# One Arginine Among the Leucines: Designing an Antibody Interface

Let's open on an arginine. It is the one plainly charged side chain in a target site otherwise built mostly from leucine, alanine, aromatic and small polar residues. A binder here has to answer that positive charge and also cover the greasy surface beside it.

The target is a DUF2794 domain-containing protein from Alphaproteobacteria, and the DUF label marks a domain of unknown function. The binder is an antibody Fv, a heavy-chain and a light-chain variable domain. Every structure here is a prediction, and each verdict on binding comes from scoring those predicted interfaces, not from an experiment.

Target sequence: MSQVSNPKKSRRPLYFTRSELGLILAAYSARVAAGEWRDYALDHLTGSAAFSIFRHTHETPVYVIEKQQRHHKERPQFILRDNKRVLCKATMVQDVINHFDKLPRLISG

Starting antibody: VH: QVQLQQSGTELVMPGASVKMSCKASGYTFTLDYMHWVKQRPGQGLEWIGSIQIGSGKTSHNEKFKGKATLTVDESSSTAYMQLSSLTSEDSAVYFCSRDLYTEPYMAYWGQGTSVTVSS VL: DIVLTQSPAILSVSPGERVSFSCRASQNVLVLLHWYQQRTNESPRLIIKYASQLESGIPSRFSGSGSGTDFTLSINSVESEDIADYYCQQMFDDPLTFGGGTKLELK

Here is the predicted structure of the unmutated complex.
Amino acid sequence: MSQVSNPKKSRRPLYFTRSELGLILAAYSARVAAGEWRDYALDHLTGSAAFSIFRHTHETPVYVIEKQQRHHKERPQFILRDNKRVLCKATMVQDVINHFDKLPRLISG
Amino acid sequence: QVQLQQSGTELVMPGASVKMSCKASGYTFTLDYMHWVKQRPGQGLEWIGSIQIGSGKTSHNEKFKGKATLTVDESSSTAYMQLSSLTSEDSAVYFCSRDLYTEPYMAYWGQGTSVTVSS
Amino acid sequence: DIVLTQSPAILSVSPGERVSFSCRASQNVLVLLHWYQQRTNESPRLIIKYASQLESGIPSRFSGSGSGTDFTLSINSVESEDIADYYCQQMFDDPLTFGGGTKLELK
Repeated sequence: MSQVSNPKKSRRPLYFTRSELGLILAAYSARVAAGEWRDYALDHLTGSAAFSIFRHTHETPVYVIEKQQRHHKERPQFILRDNKRVLCKATMVQDVINHFDKLPRLISG
Repeated sequence: QVQLQQSGTELVMPGASVKMSCKASGYTFTLDYMHWVKQRPGQGLEWIGSIQIGSGKTSHNEKFKGKATLTVDESSSTAYMQLSSLTSEDSAVYFCSRDLYTEPYMAYWGQGTSVTVSS
Repeated sequence: DIVLTQSPAILSVSPGERVSFSCRASQNVLVLLHWYQQRTNESPRLIIKYASQLESGIPSRFSGSGSGTDFTLSINSVESEDIADYYCQQMFDDPLTFGGGTKLELK
């Protein structure tokens, strides 16, 4: 819960690039249109950014897409996880997004 | 819901500079971008560059580096583009367009500013 | 730079006909390809985002398809209000680029 203060050399929050977020949002919007997901949240911290997906309002996220970059000169890593485990790691966000078709569908039409 | 209002028509002499504005209403988020797009009469759309509202960071089409200077006054929600060393090739309509961090596509457009460079 | 090539330059069709607009990218842009309509003396208007997703308020006769390098915009039954220029645009990488446009005419 409470965090240890970083030294004063802390870096700015990590953000998704325009194209990274565009790809995430494109895939998210397709699943919203199918009625599977209802909301998302974006969080930006030093060294990480997170796109959290919610099936129902006021619940814990069912999936999180996380971008991690320890140093600004390193290649970022993208992680798809649920509440329990990492489902996919990749150096390109589209490879994480390709896992969306493998996610369980909870509403059958 | 977001409206972009651009400054009026400019008639200018070759070699001069012109500075045009694009004011946003309802515009509150620092991670959004303002884009500028050129359209010569009867021609297509050409991206000039963009500026991030909160940081002032710019990106330019290489063709327009040195030609177009992009600035933003966040307190007035107004973006500016200055075109320098005008020639007849700069006679065009110039649009501003906004994308949002969470809507990263150019969904909002100003009405355009017409610039005519005459002898 | 990513070059977007639109074909044909001009489409001349009768009302009620189906039309398709082609856009080819010089390199893979995934689904970060958007379509705009521009009527005479108007600003561009977003109609399709992410290659295939209809923008709010755009009639359902418009549709988009494709990913990677080959993209298509379709109007399944052209109406007179659809007379306009149509542009594709990639937002995959800077510099952002537009296609050269396709003019839709009724005749």

Residues are numbered sequentially along each chain. Our arginine is target Arg18. In the starting model it forms salt bridges with heavy-chain Asp99, in CDR-H3, and light-chain Asp94, in CDR-L3. Heavy-chain Tyr101 reaches target Phe16, Leu21, Leu42 and His44, while heavy-chain Leu31 touches target Tyr15 and heavy-chain Pro104 covers target Leu25. On the other side, light-chain Leu30, Leu32, Tyr50 and Gln53 meet the helical surface from Ser19 to Ala26, plus Gln94. This is our first template. Each design mutates the current template, and you may like to guess the result before I give it.

## 1. Light-chain L32S and Q53L

The first design pairs two light-chain mutations, L32S in CDR-L1 and Q53L in CDR-L2. It is a large predicted loss, so the template stays. Leu32 had rested against target Ser19, Gly22 and Leu23, and the Gln53 side chain had hydrogen-bonded to the backbone of Ala26. The new model gives no reliable placement for either replacement. Serine probably covers the leucine-rich surface poorly, being small and polar, but the pair cannot tell us how the blame divides.

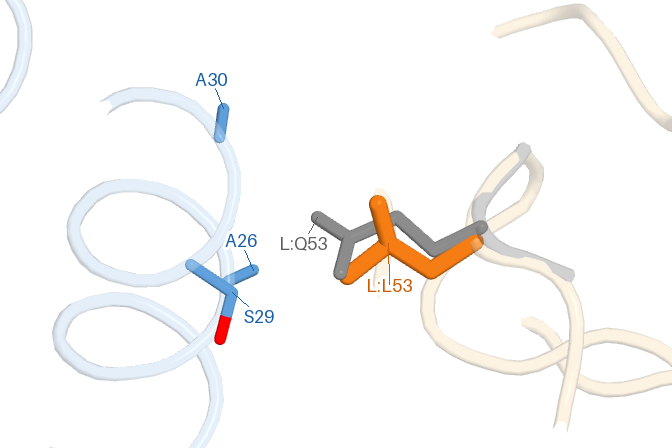
Light-chain Q53L near target Ala26, Ser29 and Ala30, with the old side chain in gray, the new one in orange and the target in blue, the variant being laid onto the earlier design's pose. These views use one predicted model apiece and draw its polar contacts as dashes; the text goes by what most predictions agree on, which may be fewer bonds.

## 2. Heavy-chain P104D with light-chain L32N

Now heavy-chain P104D, in CDR-H3, joins light-chain L32N. This design underperforms the template by a wide margin in silico, and the template is kept. Pro104 had covered target Leu25, and Leu32 had covered Ser19, Gly22 and Leu23. Neither new side chain settles into a position we can trust. A likely reason is that both mutations put polar groups where the target offers mostly nonpolar surface, though the two effects cannot be separated.

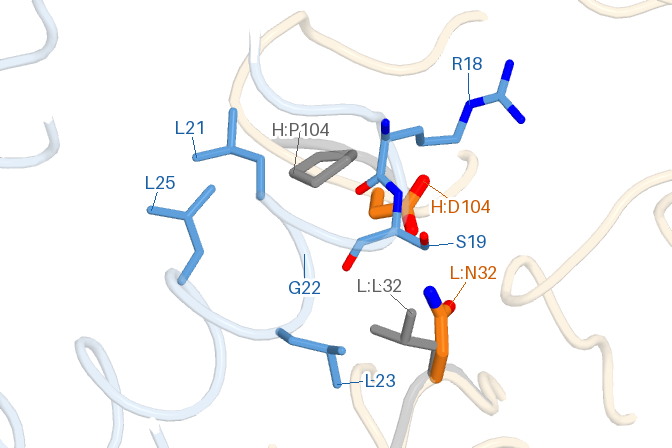
Heavy-chain P104D and light-chain L32N near target Arg18, Ser19, Leu21, Gly22, Leu23 and Leu25, with the variant laid onto the earlier design's pose.

## 3. Heavy-chain D99Y

This design has a single mutation, heavy-chain D99Y, at the residue facing our arginine. It is predicted to destabilize the complex, and the template stands. Asp99 had formed a salt bridge with target Arg18; Tyr99 still lies against Arg18, but without a charge to offer. Elsewhere, light-chain Gln53 gains contact with target Ser29, and the backbone of light-chain Met91 hydrogen-bonds to Arg18. Those additions apparently don't make up for the lost charge pairing.

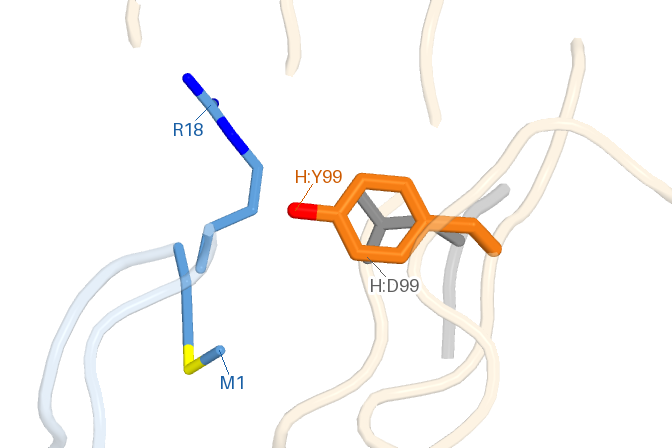
Heavy-chain D99Y near target Met1 and Arg18.

## 4. Heavy-chain Y33R with light-chain Y50D

Heavy-chain Y33R, in CDR-H1, comes with light-chain Y50D, in CDR-L2. Predicted affinity decreases sharply, and the template is unchanged. Tyr33 had only grazed target Arg18, whereas Tyr50 had covered Gly22, Leu25 and Ala26. The model is not sure where either new residue goes. One plausible problem is charge: arginine brings a second positive group toward Arg18, and aspartate brings a negative one to a largely nonpolar patch. Which matters more remains open.

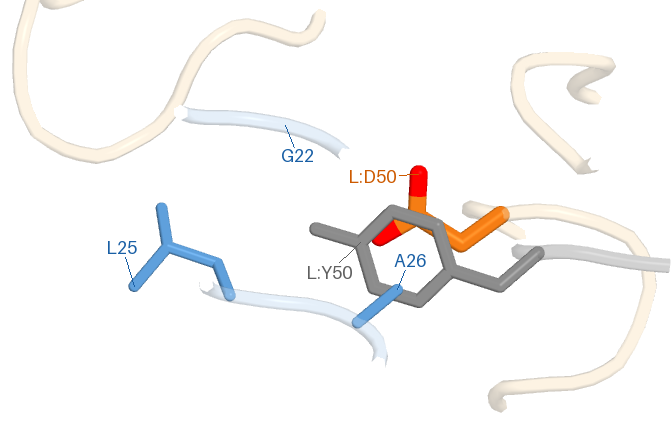
Light-chain Y50D near target Gly22, Leu25 and Ala26.

## 5. Heavy-chain L31I

Here heavy-chain L31I, in CDR-H1, stands alone. It comes out ahead in the prediction, and becomes the new template. What changes at the interface? Very little at the site itself: leucine touched target Tyr15, and isoleucine does too. The two side chains are equally greasy and equal in size, differing only in shape. The model also shows light-chain Met91 now resting against Arg18, but these contacts don't really explain the gain.

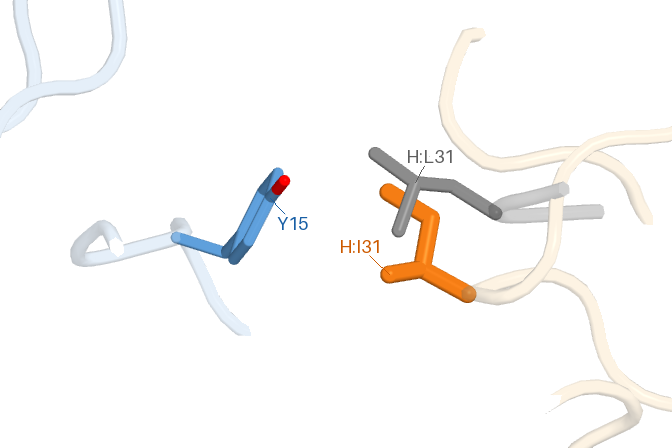
Heavy-chain L31I near target Tyr15.

## 6. Heavy-chain D99E with light-chain P95V

Heavy-chain D99E lengthens an acid by one carbon, and light-chain P95V alters CDR-L3. Together they outperform the template in silico, so both are kept. In the previous template's model, Asp99 makes only slight contact with target Arg18; Glu99 both covers Arg18 and forms a salt bridge with it. Light-chain Asp94 gives up its own salt bridge to the same arginine. Position 95 has no steady target contact before or after. Glutamate's extra reach may help, but the pair doesn't prove it.

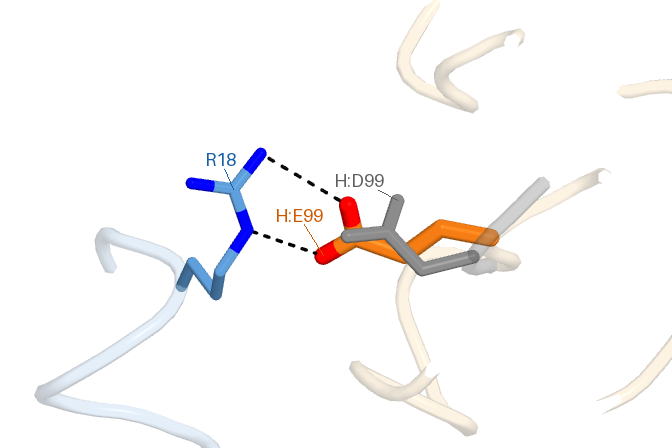
Heavy-chain D99E near target Arg18.

## 7. Heavy-chain Y101W with light-chain Q53T

Next come heavy-chain Y101W, in CDR-H3, and light-chain Q53T. This design falls far behind in the prediction, and the template holds. Tyr101 had touched target Tyr15, Phe16, Leu21, Leu42 and His44, with side-chain hydrogen bonds to the Phe16 backbone and to His44. Trp101 keeps Tyr15, Leu42 and His44 but neither hydrogen bond. Thr53 loses the bond to the Ala26 backbone and just brushes Ser29, while heavy-chain Pro104 picks up Leu21. Tryptophan is bulkier and lacks tyrosine's hydroxyl, which may be the trouble, though Q53T could contribute.

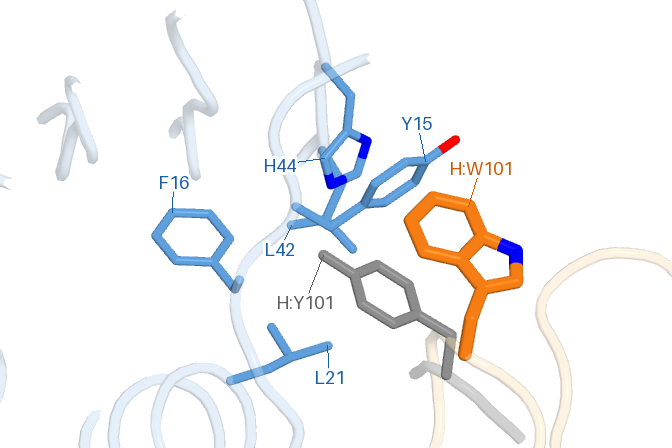
Heavy-chain Y101W near target Tyr15, Phe16, Leu21, Leu42 and His44.

## 8. Heavy-chain E99D and P104E

Both mutations are in CDR-H3 this time: heavy-chain E99D, which shortens the acid again, and P104E. The outcome is a large predicted loss, and the template stays put. Glu99 had covered and salt-bridged target Arg18, and Pro104 had sat against Leu25. With both changed, the model commits to no clear arrangement for either. A charged glutamate is a poor match for Leu25, which may explain part of the drop, but the shorter acid changes at the same time.

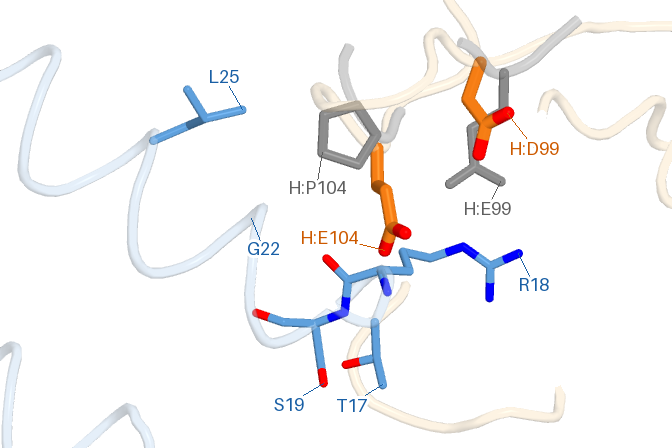
Heavy-chain P104E and E99D near target Thr17, Arg18, Ser19, Gly22 and Leu25, with the variant laid onto the earlier design's pose.

## 9. Light-chain L32S

Light-chain L32S returns, now without a partner. The design underperforms the template in silico, plainly though not drastically, and is set aside. Leu32 had covered target Ser19, Gly22 and Leu23; Ser32 only grazes Leu23. Light-chain Tyr50 also loses its contact with Leu25. Serine is probably too small and too polar to replace what leucine covers. This time the mutation is isolated, so the predicted loss belongs to it.

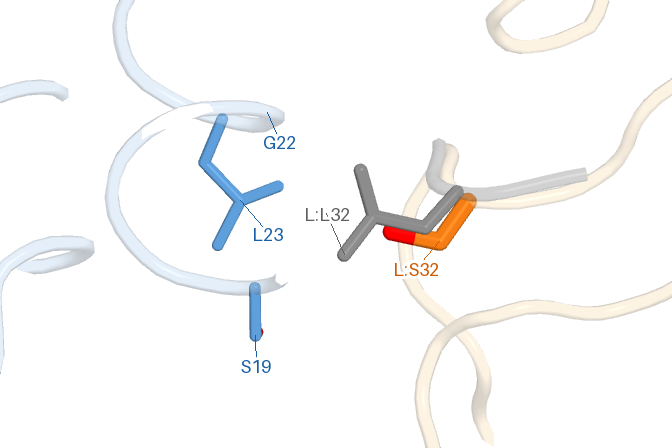
Light-chain L32S near target Ser19, Gly22 and Leu23.

## 10. Heavy-chain Y101H

Heavy-chain Y101H is another solo mutation. Predicted affinity decreases heavily, and the template remains. Tyrosine had brought broad contact with target Tyr15, Phe16, Leu21, Leu42 and His44, as well as its two hydrogen bonds. Where histidine would sit is unclear in the model. Histidine is aromatic too, but smaller and more polar, so it may fill this mostly greasy spot less well.

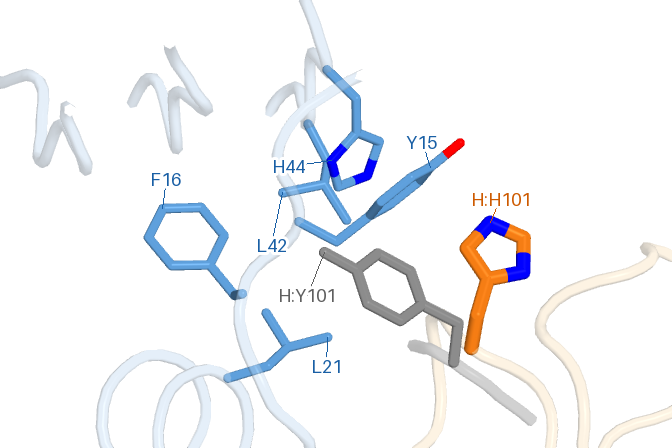
Heavy-chain Y101H near target Tyr15, Phe16, Leu21, Leu42 and His44.

## 11. Heavy-chain T102K with light-chain F92L

This design joins heavy-chain T102K, in CDR-H3, to light-chain F92L, in CDR-L3. The prediction is essentially level with the template, which is retained. Thr102 had made faint contact with target Leu21, Leu25, Tyr40 and Leu42; Lys102 lies more firmly against Leu42. Position 92 grazes Ser19 either way. The backbone of light-chain Asp93 gains a hydrogen bond to Arg18. Lysine's long carbon chain can plausibly cover a leucine, yet no net benefit appears.

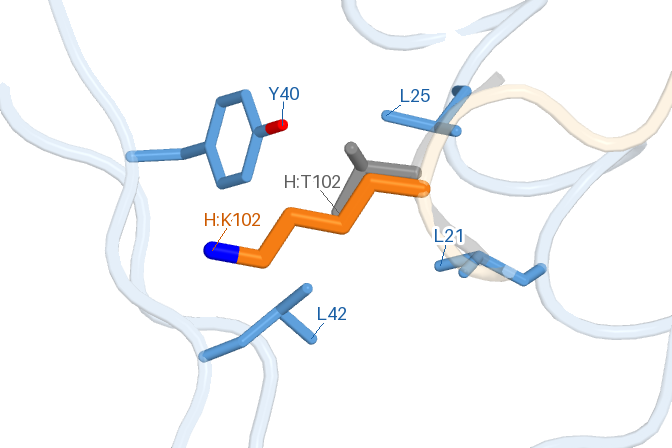
Heavy-chain T102K near target Leu21, Leu25, Tyr40 and Leu42.

## 12. Heavy-chain E99R with light-chain D94W

Here heavy-chain E99R reverses a charge, and light-chain D94W removes one. The pair is predicted to destabilize the complex severely, and the template survives. Glu99 had been the salt-bridge partner of target Arg18, while Asp94 lay close to it with only slight contact. Neither replacement is placed with any certainty. Two arginines facing each other should repel, which is the likeliest reason, although the loss of Asp94 may add to it.

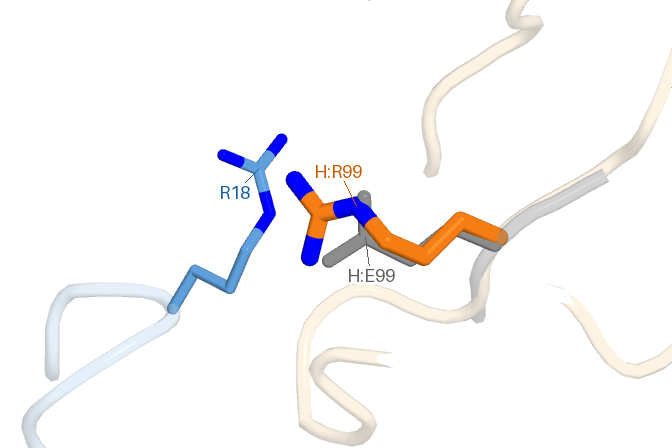
Heavy-chain E99R near target Arg18, with the variant laid onto the earlier design's pose.

## 13. Light-chain L30Y and Y50S

Two light-chain mutations work in opposite directions on size: L30Y, in CDR-L1, adds a ring, and Y50S, in CDR-L2, removes one. The design brings a predicted gain and becomes the template. Tyr30 touches the same target residues as Leu30 did, Leu23 and Gln94. Ser50 keeps only a light touch on Ala26, where Tyr50 had covered Gly22, Leu25 and Ala26. The larger aromatic at position 30 may compensate, but the contacts alone don't explain the improvement, and the two mutations aren't separated.

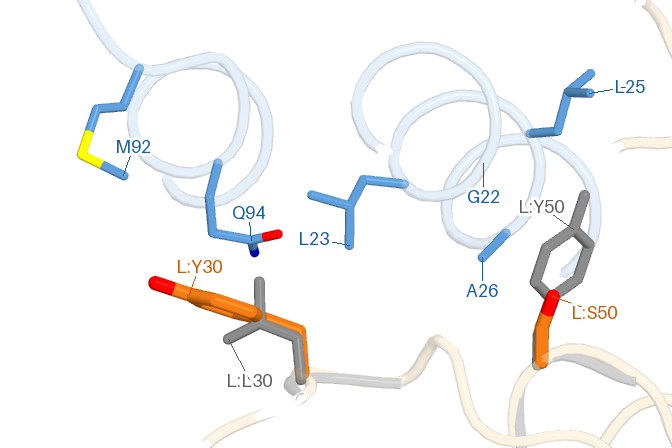
Light-chain L30Y and Y50S near target Gly22, Leu23, Leu25, Ala26, Met92 and Gln94.

## 14. Light-chain Q53F

Light-chain Q53F is tested by itself. Predicted affinity hardly moves, and the template is not replaced. Gln53 had used its side chain to hydrogen-bond to the backbone of target Ala26. Phe53 cannot do that, but it lies against Ala26, Ser29 and Ala30. A plausible reading is that greasy contact gained roughly offsets the polar contact lost.

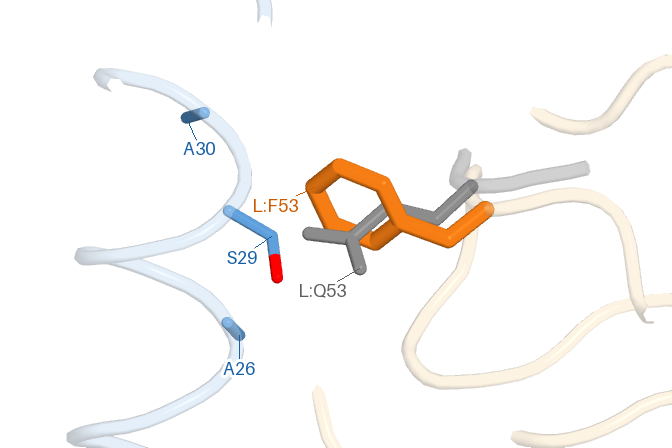
Light-chain Q53F near target Ala26, Ser29 and Ala30.

## 15. Heavy-chain H35K and S50Y

Now two heavy-chain mutations, H35K in CDR-H1 and S50Y in CDR-H2. This design comes out far behind in the prediction, and the template stays. His35 and heavy-chain Ser50 had each barely met target Arg18. Lys35 puts a like charge near that arginine, and Tyr50 finds no lasting contact. Glu99 loses its salt bridge, even as light-chain Asp94 regains one and the Asp93 backbone adds a hydrogen bond. Repulsion between lysine and arginine is a reasonable suspect, with the share due to S50Y unknown.

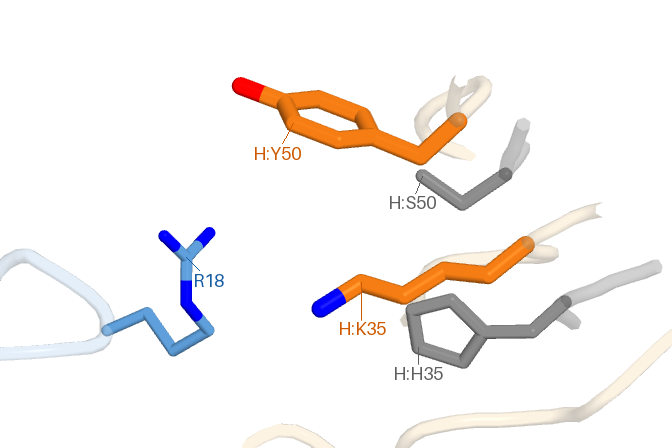
Heavy-chain H35K and S50Y near target Arg18.

## 16. Heavy-chain Y101N with light-chain S50G

Heavy-chain Y101N is paired with light-chain S50G. It is a large predicted loss, and the template goes on unchanged. Tyr101 had covered target Tyr15, Leu21, Leu42 and His44 and made its two hydrogen bonds; Asn101 only skims Tyr15, Leu21 and His44. Gly50 loses the slight touch on Ala26. Pro104 gains Arg18 and Leu21, while light-chain Gln53 trades its Ala26 bond for contact with Ser29. Asparagine is small and has no ring, which probably costs most of the cover, though S50G may play a part.

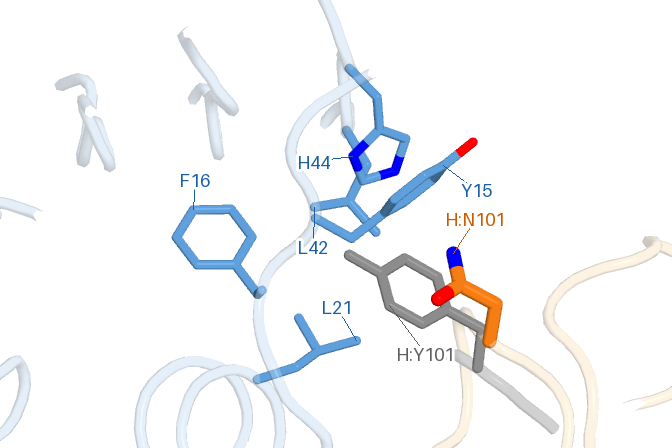
Heavy-chain Y101N near target Tyr15, Phe16, Leu21, Leu42 and His44.

## 17. Heavy-chain Y101F

Heavy-chain Y101F keeps the ring and removes just the hydroxyl. The design underperforms in silico, by a plain margin, and the template is retained. Phe101 still touches target Tyr15, Leu21 and His44, but contact with Leu42 goes, as do the hydrogen bonds to the Phe16 backbone and to His44. The lost hydroxyl is the natural explanation, since it is the only group removed.

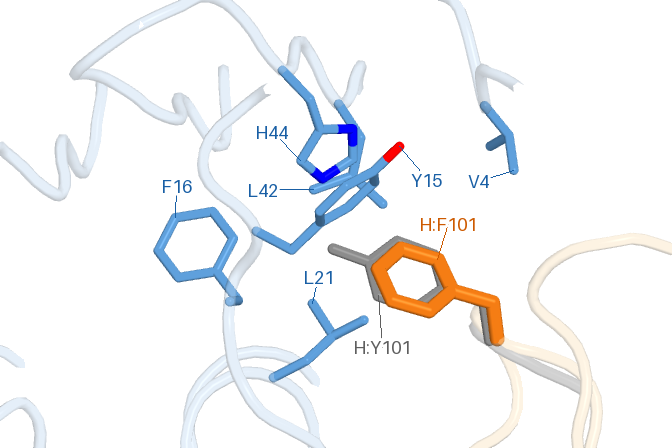
Heavy-chain Y101F near target Val4, Tyr15, Phe16, Leu21, Leu42 and His44.

## Where the template ends up

The best design overall is the template set by L30Y and Y50S, which also carries heavy-chain L31I and D99E and light-chain P95V. It is predicted to be far better than the starting antibody, with a confidently modelled interface.

Final antibody: VH: QVQLQQSGTELVMPGASVKMSCKASGYTFTIDYMHWVKQRPGQGLEWIGSIQIGSGKTSHNEKFKGKATLTVDESSSTAYMQLSSLTSEDSAVYFCSRELYTEPYMAYWGQGTSVTVSS VL: DIVLTQSPAILSVSPGERVSFSCRASQNVYVLLHWYQQRTNESPRLIIKSASQLESGIPSRFSGSGSGTDFTLSINSVESEDIADYYCQQMFDDVLTFGGGTKLELK

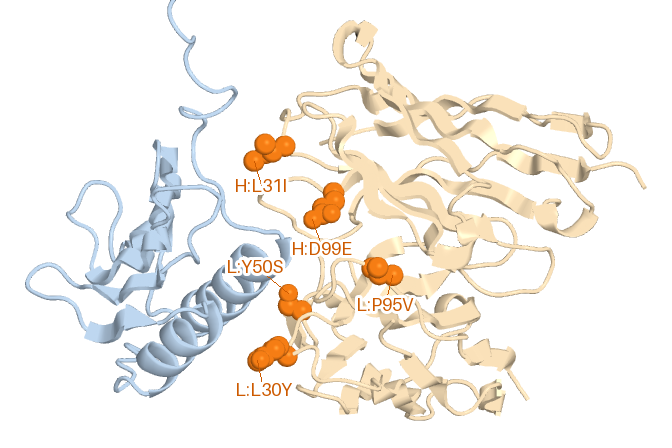
The whole final complex, with the target in pale blue, the binder in pale orange and the side chains that differ from the start as orange spheres.

## What this target wants from a binder

The predictions most clearly favor tyrosine at heavy-chain 101. It needs both a ring and a hydroxyl to serve target Tyr15, Phe16, Leu21, Leu42 and His44. Phenylalanine and histidine each lose on their own; tryptophan and asparagine lose in company.

Arg18 wants an acid at heavy-chain 99. Tyrosine alone is worse there, and glutamate looks preferable to aspartate, though each comparison of the two acids included another mutation. Avoid adding positive charge nearby: all three designs that did so fell far behind, each with a second change.

At light-chain 32, keep a greasy side chain of leucine's size against Ser19, Gly22 and Leu23; serine alone costs predicted affinity. Proline at heavy-chain 104 suits Leu25, and acids there look risky, though neither was tested alone.

Other positions are more forgiving. Heavy-chain 31 favors isoleucine beside Tyr15. Light-chain 30 accepts tyrosine against Leu23 and Gln94, at least alongside serine at 50, so a large side chain at light-chain 50 is not essential. Light-chain 53 can hydrogen-bond to Ala26 through glutamine or offer phenylalanine's greasy surface, with little predicted difference. In short, the predictions favor an acid for the arginine, a tyrosine beside it, and well-fitted nonpolar cover for the leucines.